# Side-chain replacements in a nanobody against a BrnT family toxin

The target is a bacterial BrnT family toxin.

Target sequence: MLFDWDEEKAKSNQAKHNVSFDEASSVFDDPLFLTFADPEHSLQERRFIIMGESAQGRLLVVAYTDRAETTRLISARLATRKERKAYESDL

Starting nanobody sequence: EVQLVESGGGVVQPGGSLRLSCAASGFPLSDYQMYWYRQAAGIERELIALISQNGYTAYVDSVKGRFTISRDNSENTMYLQMNSLRAEDTGLYYCARADFGLDKETGEVVRSFHWGQGTLVTVSS

Predicted starting complex, target first:
Amino acid sequence: MLFDWDEEKAKSNQAKHNVSFDEASSVFDDPLFLTFADPEHSLQERRFIIMGESAQGRLLVVAYTDRAETTRLISARLATRKERKAYESDL
Amino acid sequence: EVQLVESGGGVVQPGGSLRLSCAASGFPLSDYQMYWYRQAAGIERELIALISQNGYTAYVDSVKGRFTISRDNSENTMYLQMNSLRAEDTGLYYCARADFGLDKETGEVVRSFHWGQGTLVTVSS
């Protein structure tokens, strides 16, 4: 899977959320990742949300779009405690 | 319209096998994390197995090695193969689809479920 992003957006995201887009891209390797469409932000291009654990072991919520040959990262943040509960199974 | 229809339940002796099916319509199974739950009389539904959006499977300890969850994306159907059945496996078996979305007020990821109607498994002595 190939990723791209706007470097200025990545810098602002790192400053605001303390999450690099390199770490955010690793969420796509979580075997239990959850992804769904975000219709509120999909008017001009389909936007999706993925939630999963990063390679650094943090649960992240990442916004992205599908491009022809890449996955474009838009934003990334740590999941809240409530979101972790929604992610976790009763297993 | 989203529908989940379970089938394959029945009466079986201890040590026997059953294969449950969950036929989905209105959505592609591969886009969702899917679950099997069971409910014995007088207790809450309990999770027994899941299959993730990317095909990873997980089980509760009480069914590991005996039950296998799988899916056939071309038939849009999920399965539960149940082997070495025990009396405590008796119950109503539900498939479920996890629905995720963003809460409009908080922007947080929230989860709910779409449930099937269930199929009864009876393991009788």

All structures and effects on binding described here are computed predictions, not laboratory measurements.

1. Val109Ile, in the nanobody's CDR3, is predicted to be tolerated, ranking level with the starting design, which remains the reference (the best design so far). Like valine, isoleucine lies against target Phe36, Met51, Val61 and Glu83 and hydrogen-bonds to Glu83 through its backbone. It also reaches target Ile49, but nanobody Leu102 loses that contact and nanobody Gly107 loses a hydrogen bond to target Arg77, so the changes may cancel.

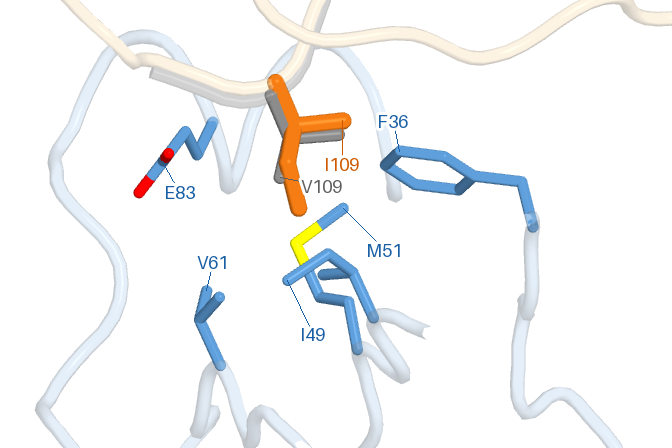
Val109Ile among target Phe36, Ile49, Met51, Val61 and Glu83, with the old side chain gray, the new one orange and target residues blue. These views use one predicted model apiece and draw its polar contacts as dashes; the text counts only contacts that most of the models share.

2. Arg111Tyr, in CDR3, is predicted to be severely damaging. Arginine donates a hydrogen bond to the backbone of Ala86 in a target helix, an interaction that a rigid aromatic ring may be unable to reproduce. The mutant cannot be placed reliably on the target.

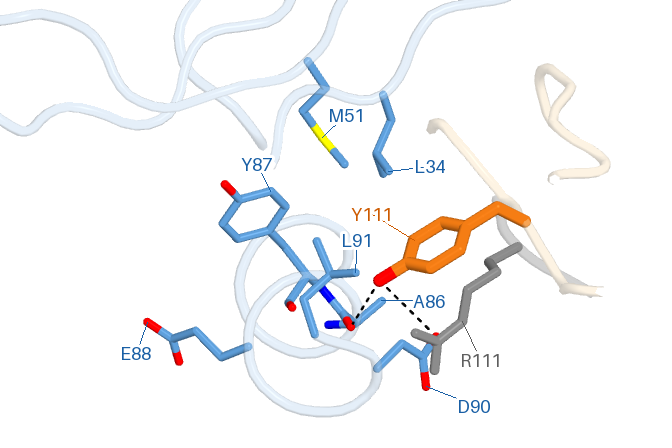
Arg111Tyr near target Ala86, Tyr87 and Glu88.

3. Tyr35Lys + Leu50Lys + Tyr56Gln + Phe100Gly, spanning all three CDRs, ranks worse than the reference. Nanobody Lys35 gains a salt bridge to target Asp90, but Lys50 trades target Leu91 for Leu32, Gln56 loses target Leu32, and Gly100 only grazes target Leu34 and Phe36. The nanobody shifts position. Lost hydrophobic packing plausibly outweighs the new charge pair, although no single replacement can be blamed.

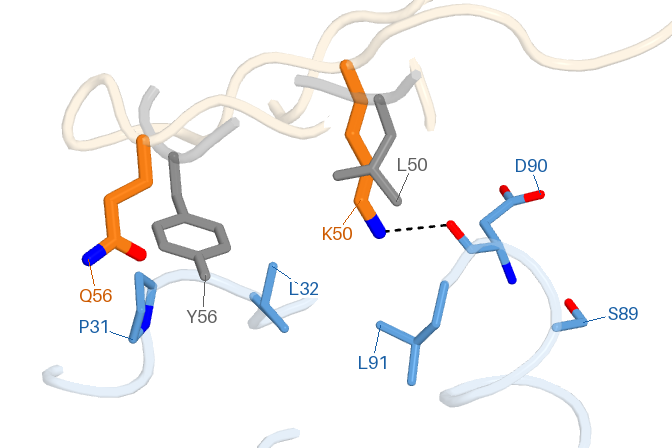
Leu50Lys and Tyr56Gln near target Pro31, Leu32 and Leu91.

4. Ser52Gly, in CDR2, is predicted to be harmless, and the reference stands. Removing the hydroxyl removes a hydrogen bond to the backbone of target Pro31, and glycine makes no lasting contact in its place. That bond therefore seems to contribute little.

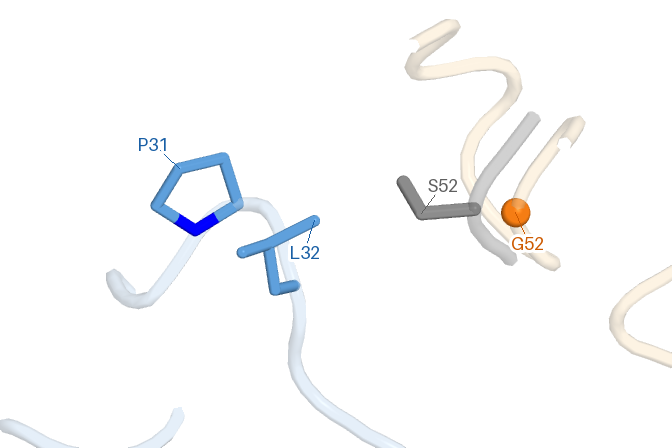
Ser52Gly beside target Pro31 and Leu32.

5. With Ala58Lys, in CDR2, predicted affinity increases, and the mutant becomes the reference. Alanine scarcely reaches the target's C-terminal Leu91, whereas lysine rests against both Leu91 and Leu32. The gain probably comes from lysine's long hydrocarbon stem, which can cover nonpolar surface despite its charged tip.

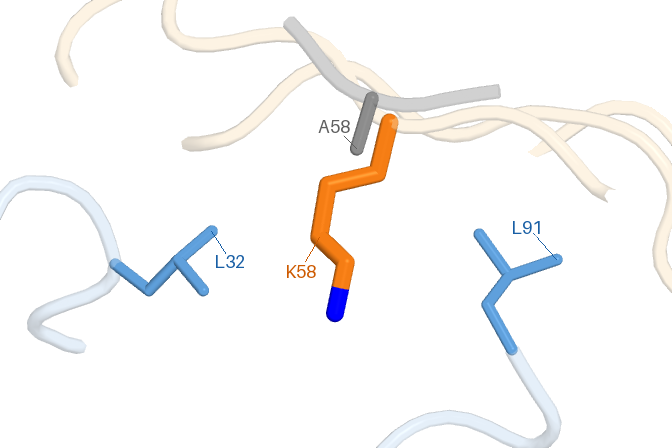
Ala58Lys with target Leu32 and Leu91.

6. Leu29Ile, in CDR1, leaves predicted affinity essentially unchanged and is not adopted. Neither isomer makes a sustained contact with the target, so moving the branch point has little to act on.

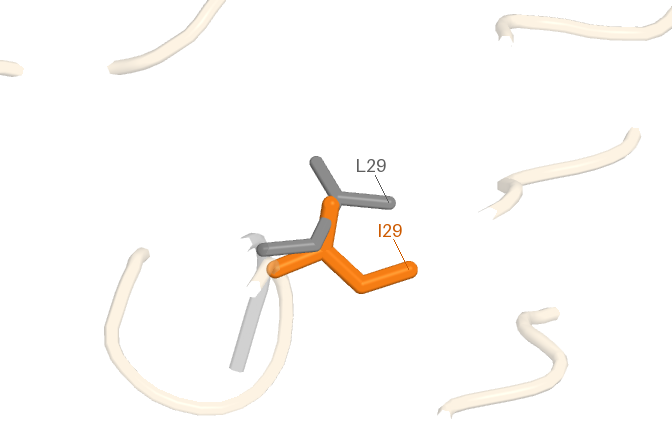
Leu29Ile, with no target residue close enough to draw.

7. Tyr56Ala + Tyr59Pro + Phe100Glu + Glu108Arg is expected to be a much weaker binder. In the reference, CDR2 Tyr56 covers target Pro31 and Leu32, CDR3 Phe100 covers target Leu34 and Phe36, and CDR3 Glu108 hydrogen-bonds to target Thr80. The mutant has no dependable modelled complex. Lost packing, charge reversal and backbone strain from proline are all possible causes.

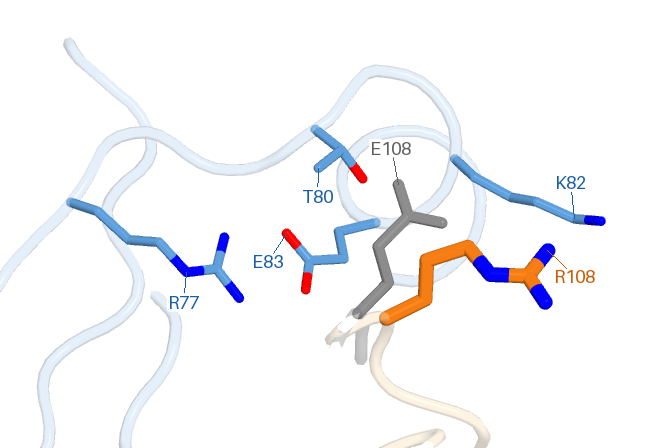
Glu108Arg near target Arg77, Thr80, Lys82 and Glu83.

8. Predicted affinity decreases with Leu50Ser, in CDR2. Leucine makes a hydrophobic contact with target Leu91 that the short, polar serine nearly abolishes. Nanobody Ser52 also loses its hydrogen bond to target Pro31, but that bond appears dispensable in mutant 4, making lost packing the likelier cause.

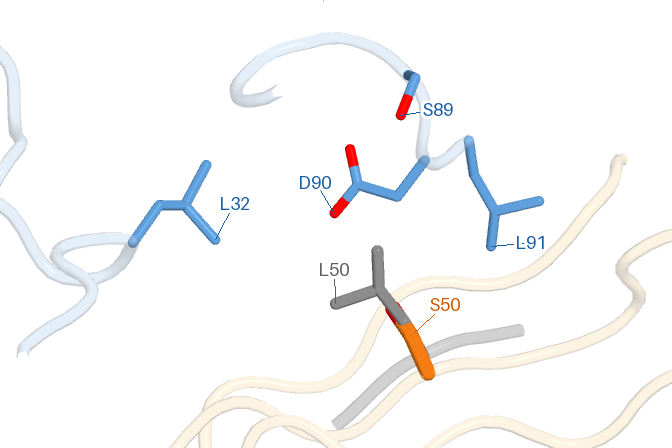
Leu50Ser near target Leu32, Ser89, Asp90 and Leu91.

9. Ser52Arg ranks far worse than the reference. Arginine keeps serine's contact with target Leu32 and hydrogen-bonds to the target backbone at Tyr87 instead of Pro31. Meanwhile, nanobody Gln33, Asn54 and Lys104 lose contacts with target Leu34, Pro31 and Glu40, respectively. Since glycine is tolerated here, the problem is probably arginine's bulk or charge.

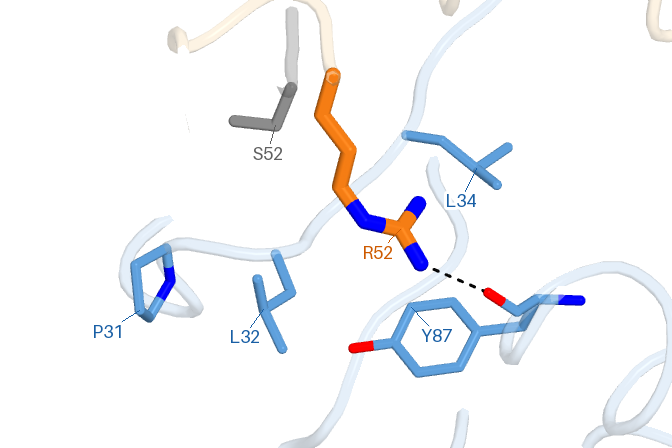
Ser52Arg among target Pro31, Leu32, Leu34 and Tyr87.

10. Leu102Gly, in CDR3, is predicted to be very harmful. Leucine covers Phe36 and Ile49 on the target's strands, while glycine only brushes Phe36 and may loosen the loop. Nanobody Glu108 and Arg111 gain contacts as Asn54 and Lys104 lose some, but the gains evidently do not make up for the missing hydrophobic side chain.

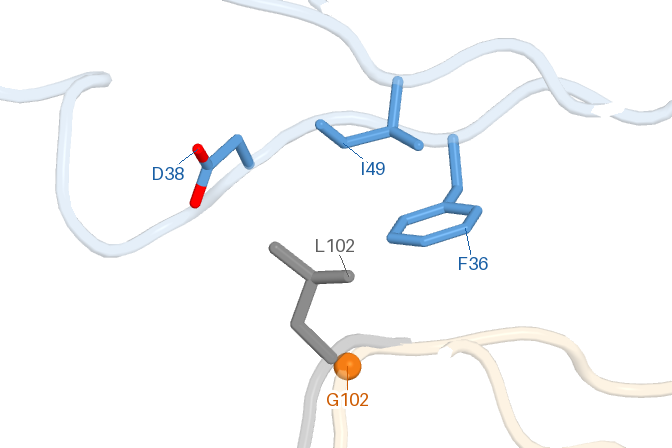
Leu102Gly beside target Phe36, Asp38 and Ile49.

11. For Gln33Val + Gln53Val + Gly101Tyr + Val109Tyr, predicted affinity decreases sharply. The two glutamines, in CDR1 and CDR2, normally touch target Leu34, and Gln53 makes a hydrogen bond to the backbone of target Thr35 that a valine side chain cannot. In CDR3, two tyrosines may crowd the space around target Phe36. With no trustworthy model of the complex, these effects cannot be separated.

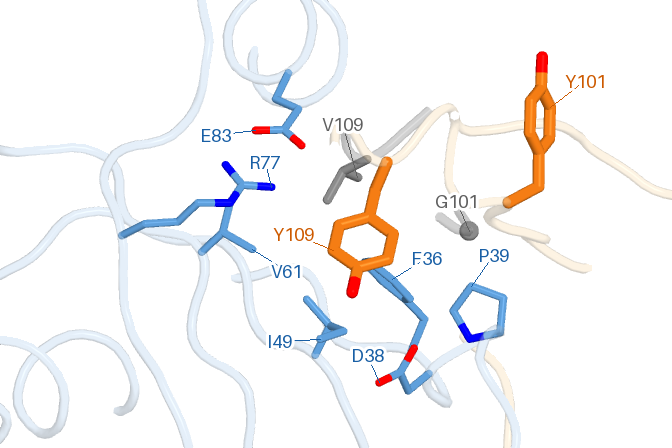
Val109Tyr and Gly101Tyr near target Phe36, Ile49, Val61 and Glu83.

12. Lys104Ser, in CDR3, ranks about level with the reference and is not carried forward. Serine gives up lysine's salt bridge to target Glu40 and forms no stable substitute. Surface salt bridges often add little because water competes for both charges, which may apply here.

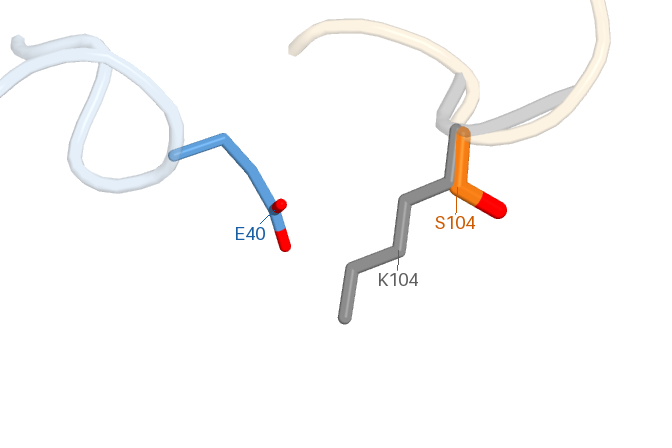
Lys104Ser with target Glu40.

13. Phe100Leu, in CDR3, is predicted to be advantageous and joins Ala58Lys in the reference. Leucine touches the same target residues, Leu34 and Phe36, but its smaller size may let the nanobody settle better. Elsewhere, nanobody Lys58 gains a hydrogen bond to the backbone of target Leu91, and nanobody Glu108 meets target Lys82 while nearing the like-charged Glu83. The salt bridge to target Glu40 disappears.

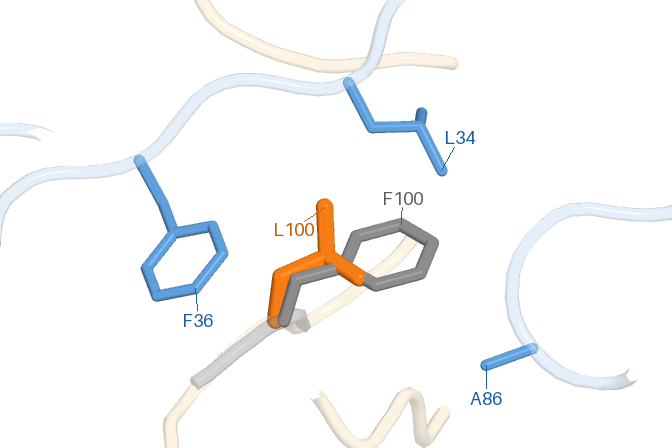
Phe100Leu beside target Leu34, Phe36 and Ala86.

14. Pro28Thr, in CDR1, is predicted to be neutral, so the reference is unchanged. Neither residue engages the target consistently, and the backbone restraint of proline seems unnecessary here.

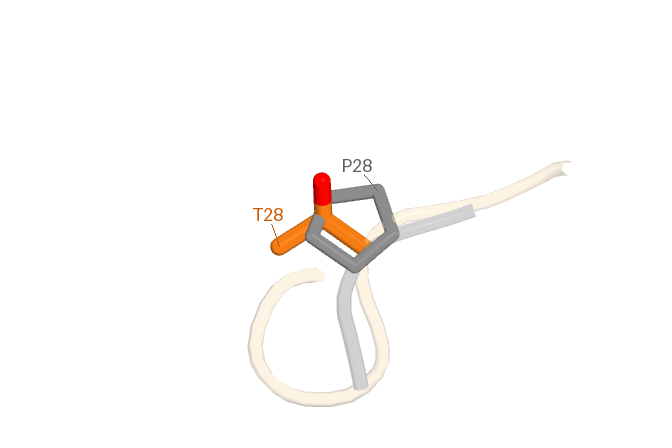
Pro28Thr, with no target residue near enough to show.

15. Ser52Phe + Asn54Lys + Gly101Ile + Glu108Asp is predicted to be highly damaging, and no convincing binding arrangement emerges. Nanobody Ser52 and Asn54 normally sit against target Pro31, and Gly101 skirts target Phe36, so larger residues may clash. Aspartate retains the charge of nanobody Glu108 but may fall short of target Thr80. The individual contributions are unresolved.

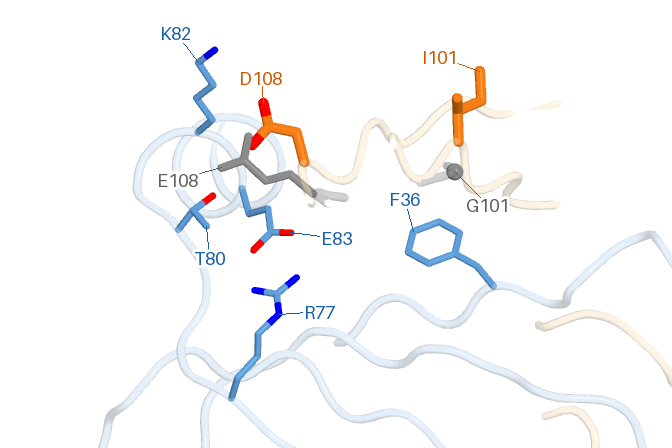
Glu108Asp and Gly101Ile near target Phe36, Thr80, Lys82 and Glu83.

16. Leu100His + Leu102Val + Gly107Gln + Val109Phe, all in CDR3, ranks far worse. Nanobody Leu100, Leu102 and Val109 together surround target Phe36, and the replacements make them more polar, shorter and bulkier, respectively. Glutamine adds a side chain near target Arg77 and Glu83. The hydrophobic fit is probably disrupted, but the mutant's placement is too uncertain to show how.

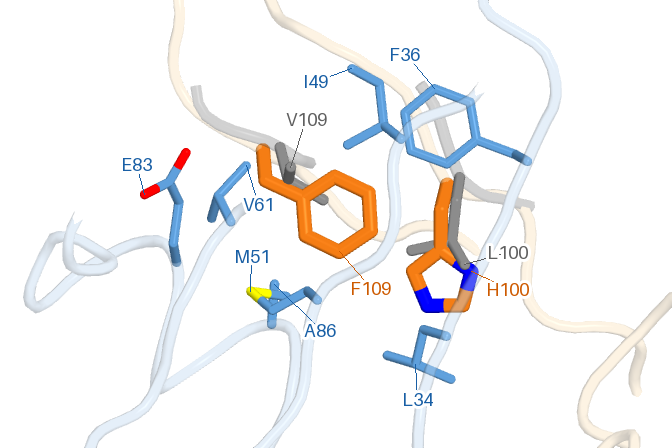
Val109Phe and Leu100His among target Leu34, Phe36, Met51 and Val61.

17. Pro28Thr + Leu29Ile + Asn54Pro + Leu100Met is expected to be a stronger binder, and all four replacements enter the reference. In CDR2, Pro54 keeps asparagine's contact with target Pro31 and adds Phe33, a suitable partner for a nonpolar ring. In CDR3, Met100 retains target Leu34 and Phe36. The two CDR1 replacements lack steady contacts and are neutral alone, so position 54, position 100 or both probably supply the gain.

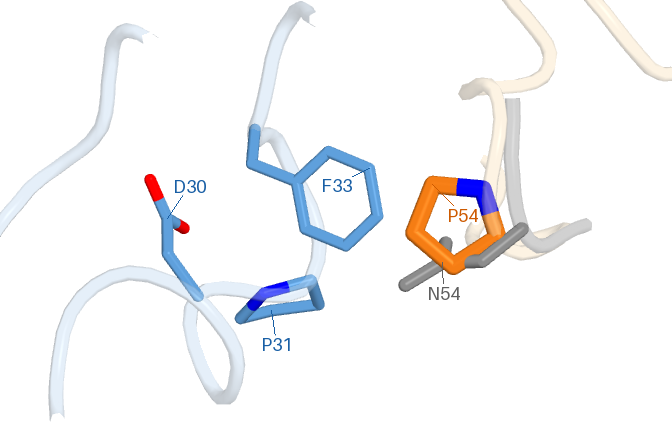
Asn54Pro beside target Asp30, Pro31 and Phe33.

18. With Leu50Tyr, in CDR2, predicted affinity decreases greatly, and the reference is retained. Tyrosine keeps target Leu91 and adds Leu32, but nanobody Tyr56 loses its own contact with Leu32. Nanobody Lys58 and Arg111 also lose hydrogen bonds to the target backbone at Leu91 and Glu88. The ring appears too large, gaining a contact at its neighbours' expense.

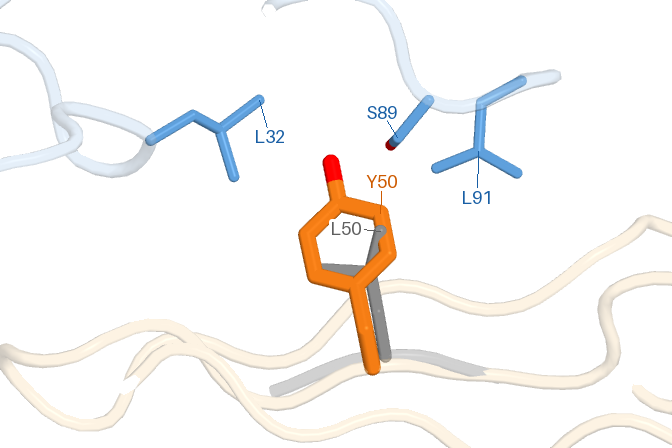
Leu50Tyr near target Leu32, Ser89 and Leu91.

The best design overall is mutant 17, which ranks far better than the starting nanobody and differs from it by Pro28Thr + Leu29Ile + Asn54Pro + Ala58Lys + Phe100Met.

Final nanobody sequence: EVQLVESGGGVVQPGGSLRLSCAASGFTISDYQMYWYRQAAGIERELIALISQPGYTKYVDSVKGRFTISRDNSENTMYLQMNSLRAEDTGLYYCARADMGLDKETGEVVRSFHWGQGTLVTVSS

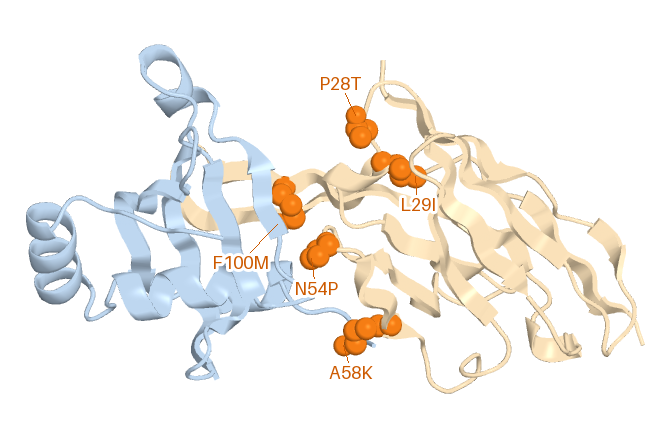
The whole final complex, with the target pale blue, the nanobody pale orange and side chains that differ from the start as orange spheres.

Against this target, the predictions favor well-fitted hydrophobic side chains on two patches. On the strands around target Phe36, they favor leucine or methionine at nanobody position 100, leucine at 102, and valine or isoleucine at 109. At the target loops bearing Pro31, Leu32 and Leu91, they favor leucine at nanobody position 50, a small residue at 52 and the long side chain of lysine at 58. Nanobody Pro54 and Tyr56 complete this patch, although neither is tested alone. Among the nanobody's polar contacts, Arg111, which bonds to the target backbone at Ala86 and Glu88, has the clearest support, whereas positions 28, 29 and 104 appear permissive.

The predictions disfavor making position 50 either small and polar or aromatic, placing arginine at 52, removing the side chain at 102 and putting tyrosine at 111. Combinations that bring charge or extra bulk around target Phe36 also rank poorly. An added contact appears worthwhile mainly when it leaves the surrounding hydrophobic packing intact.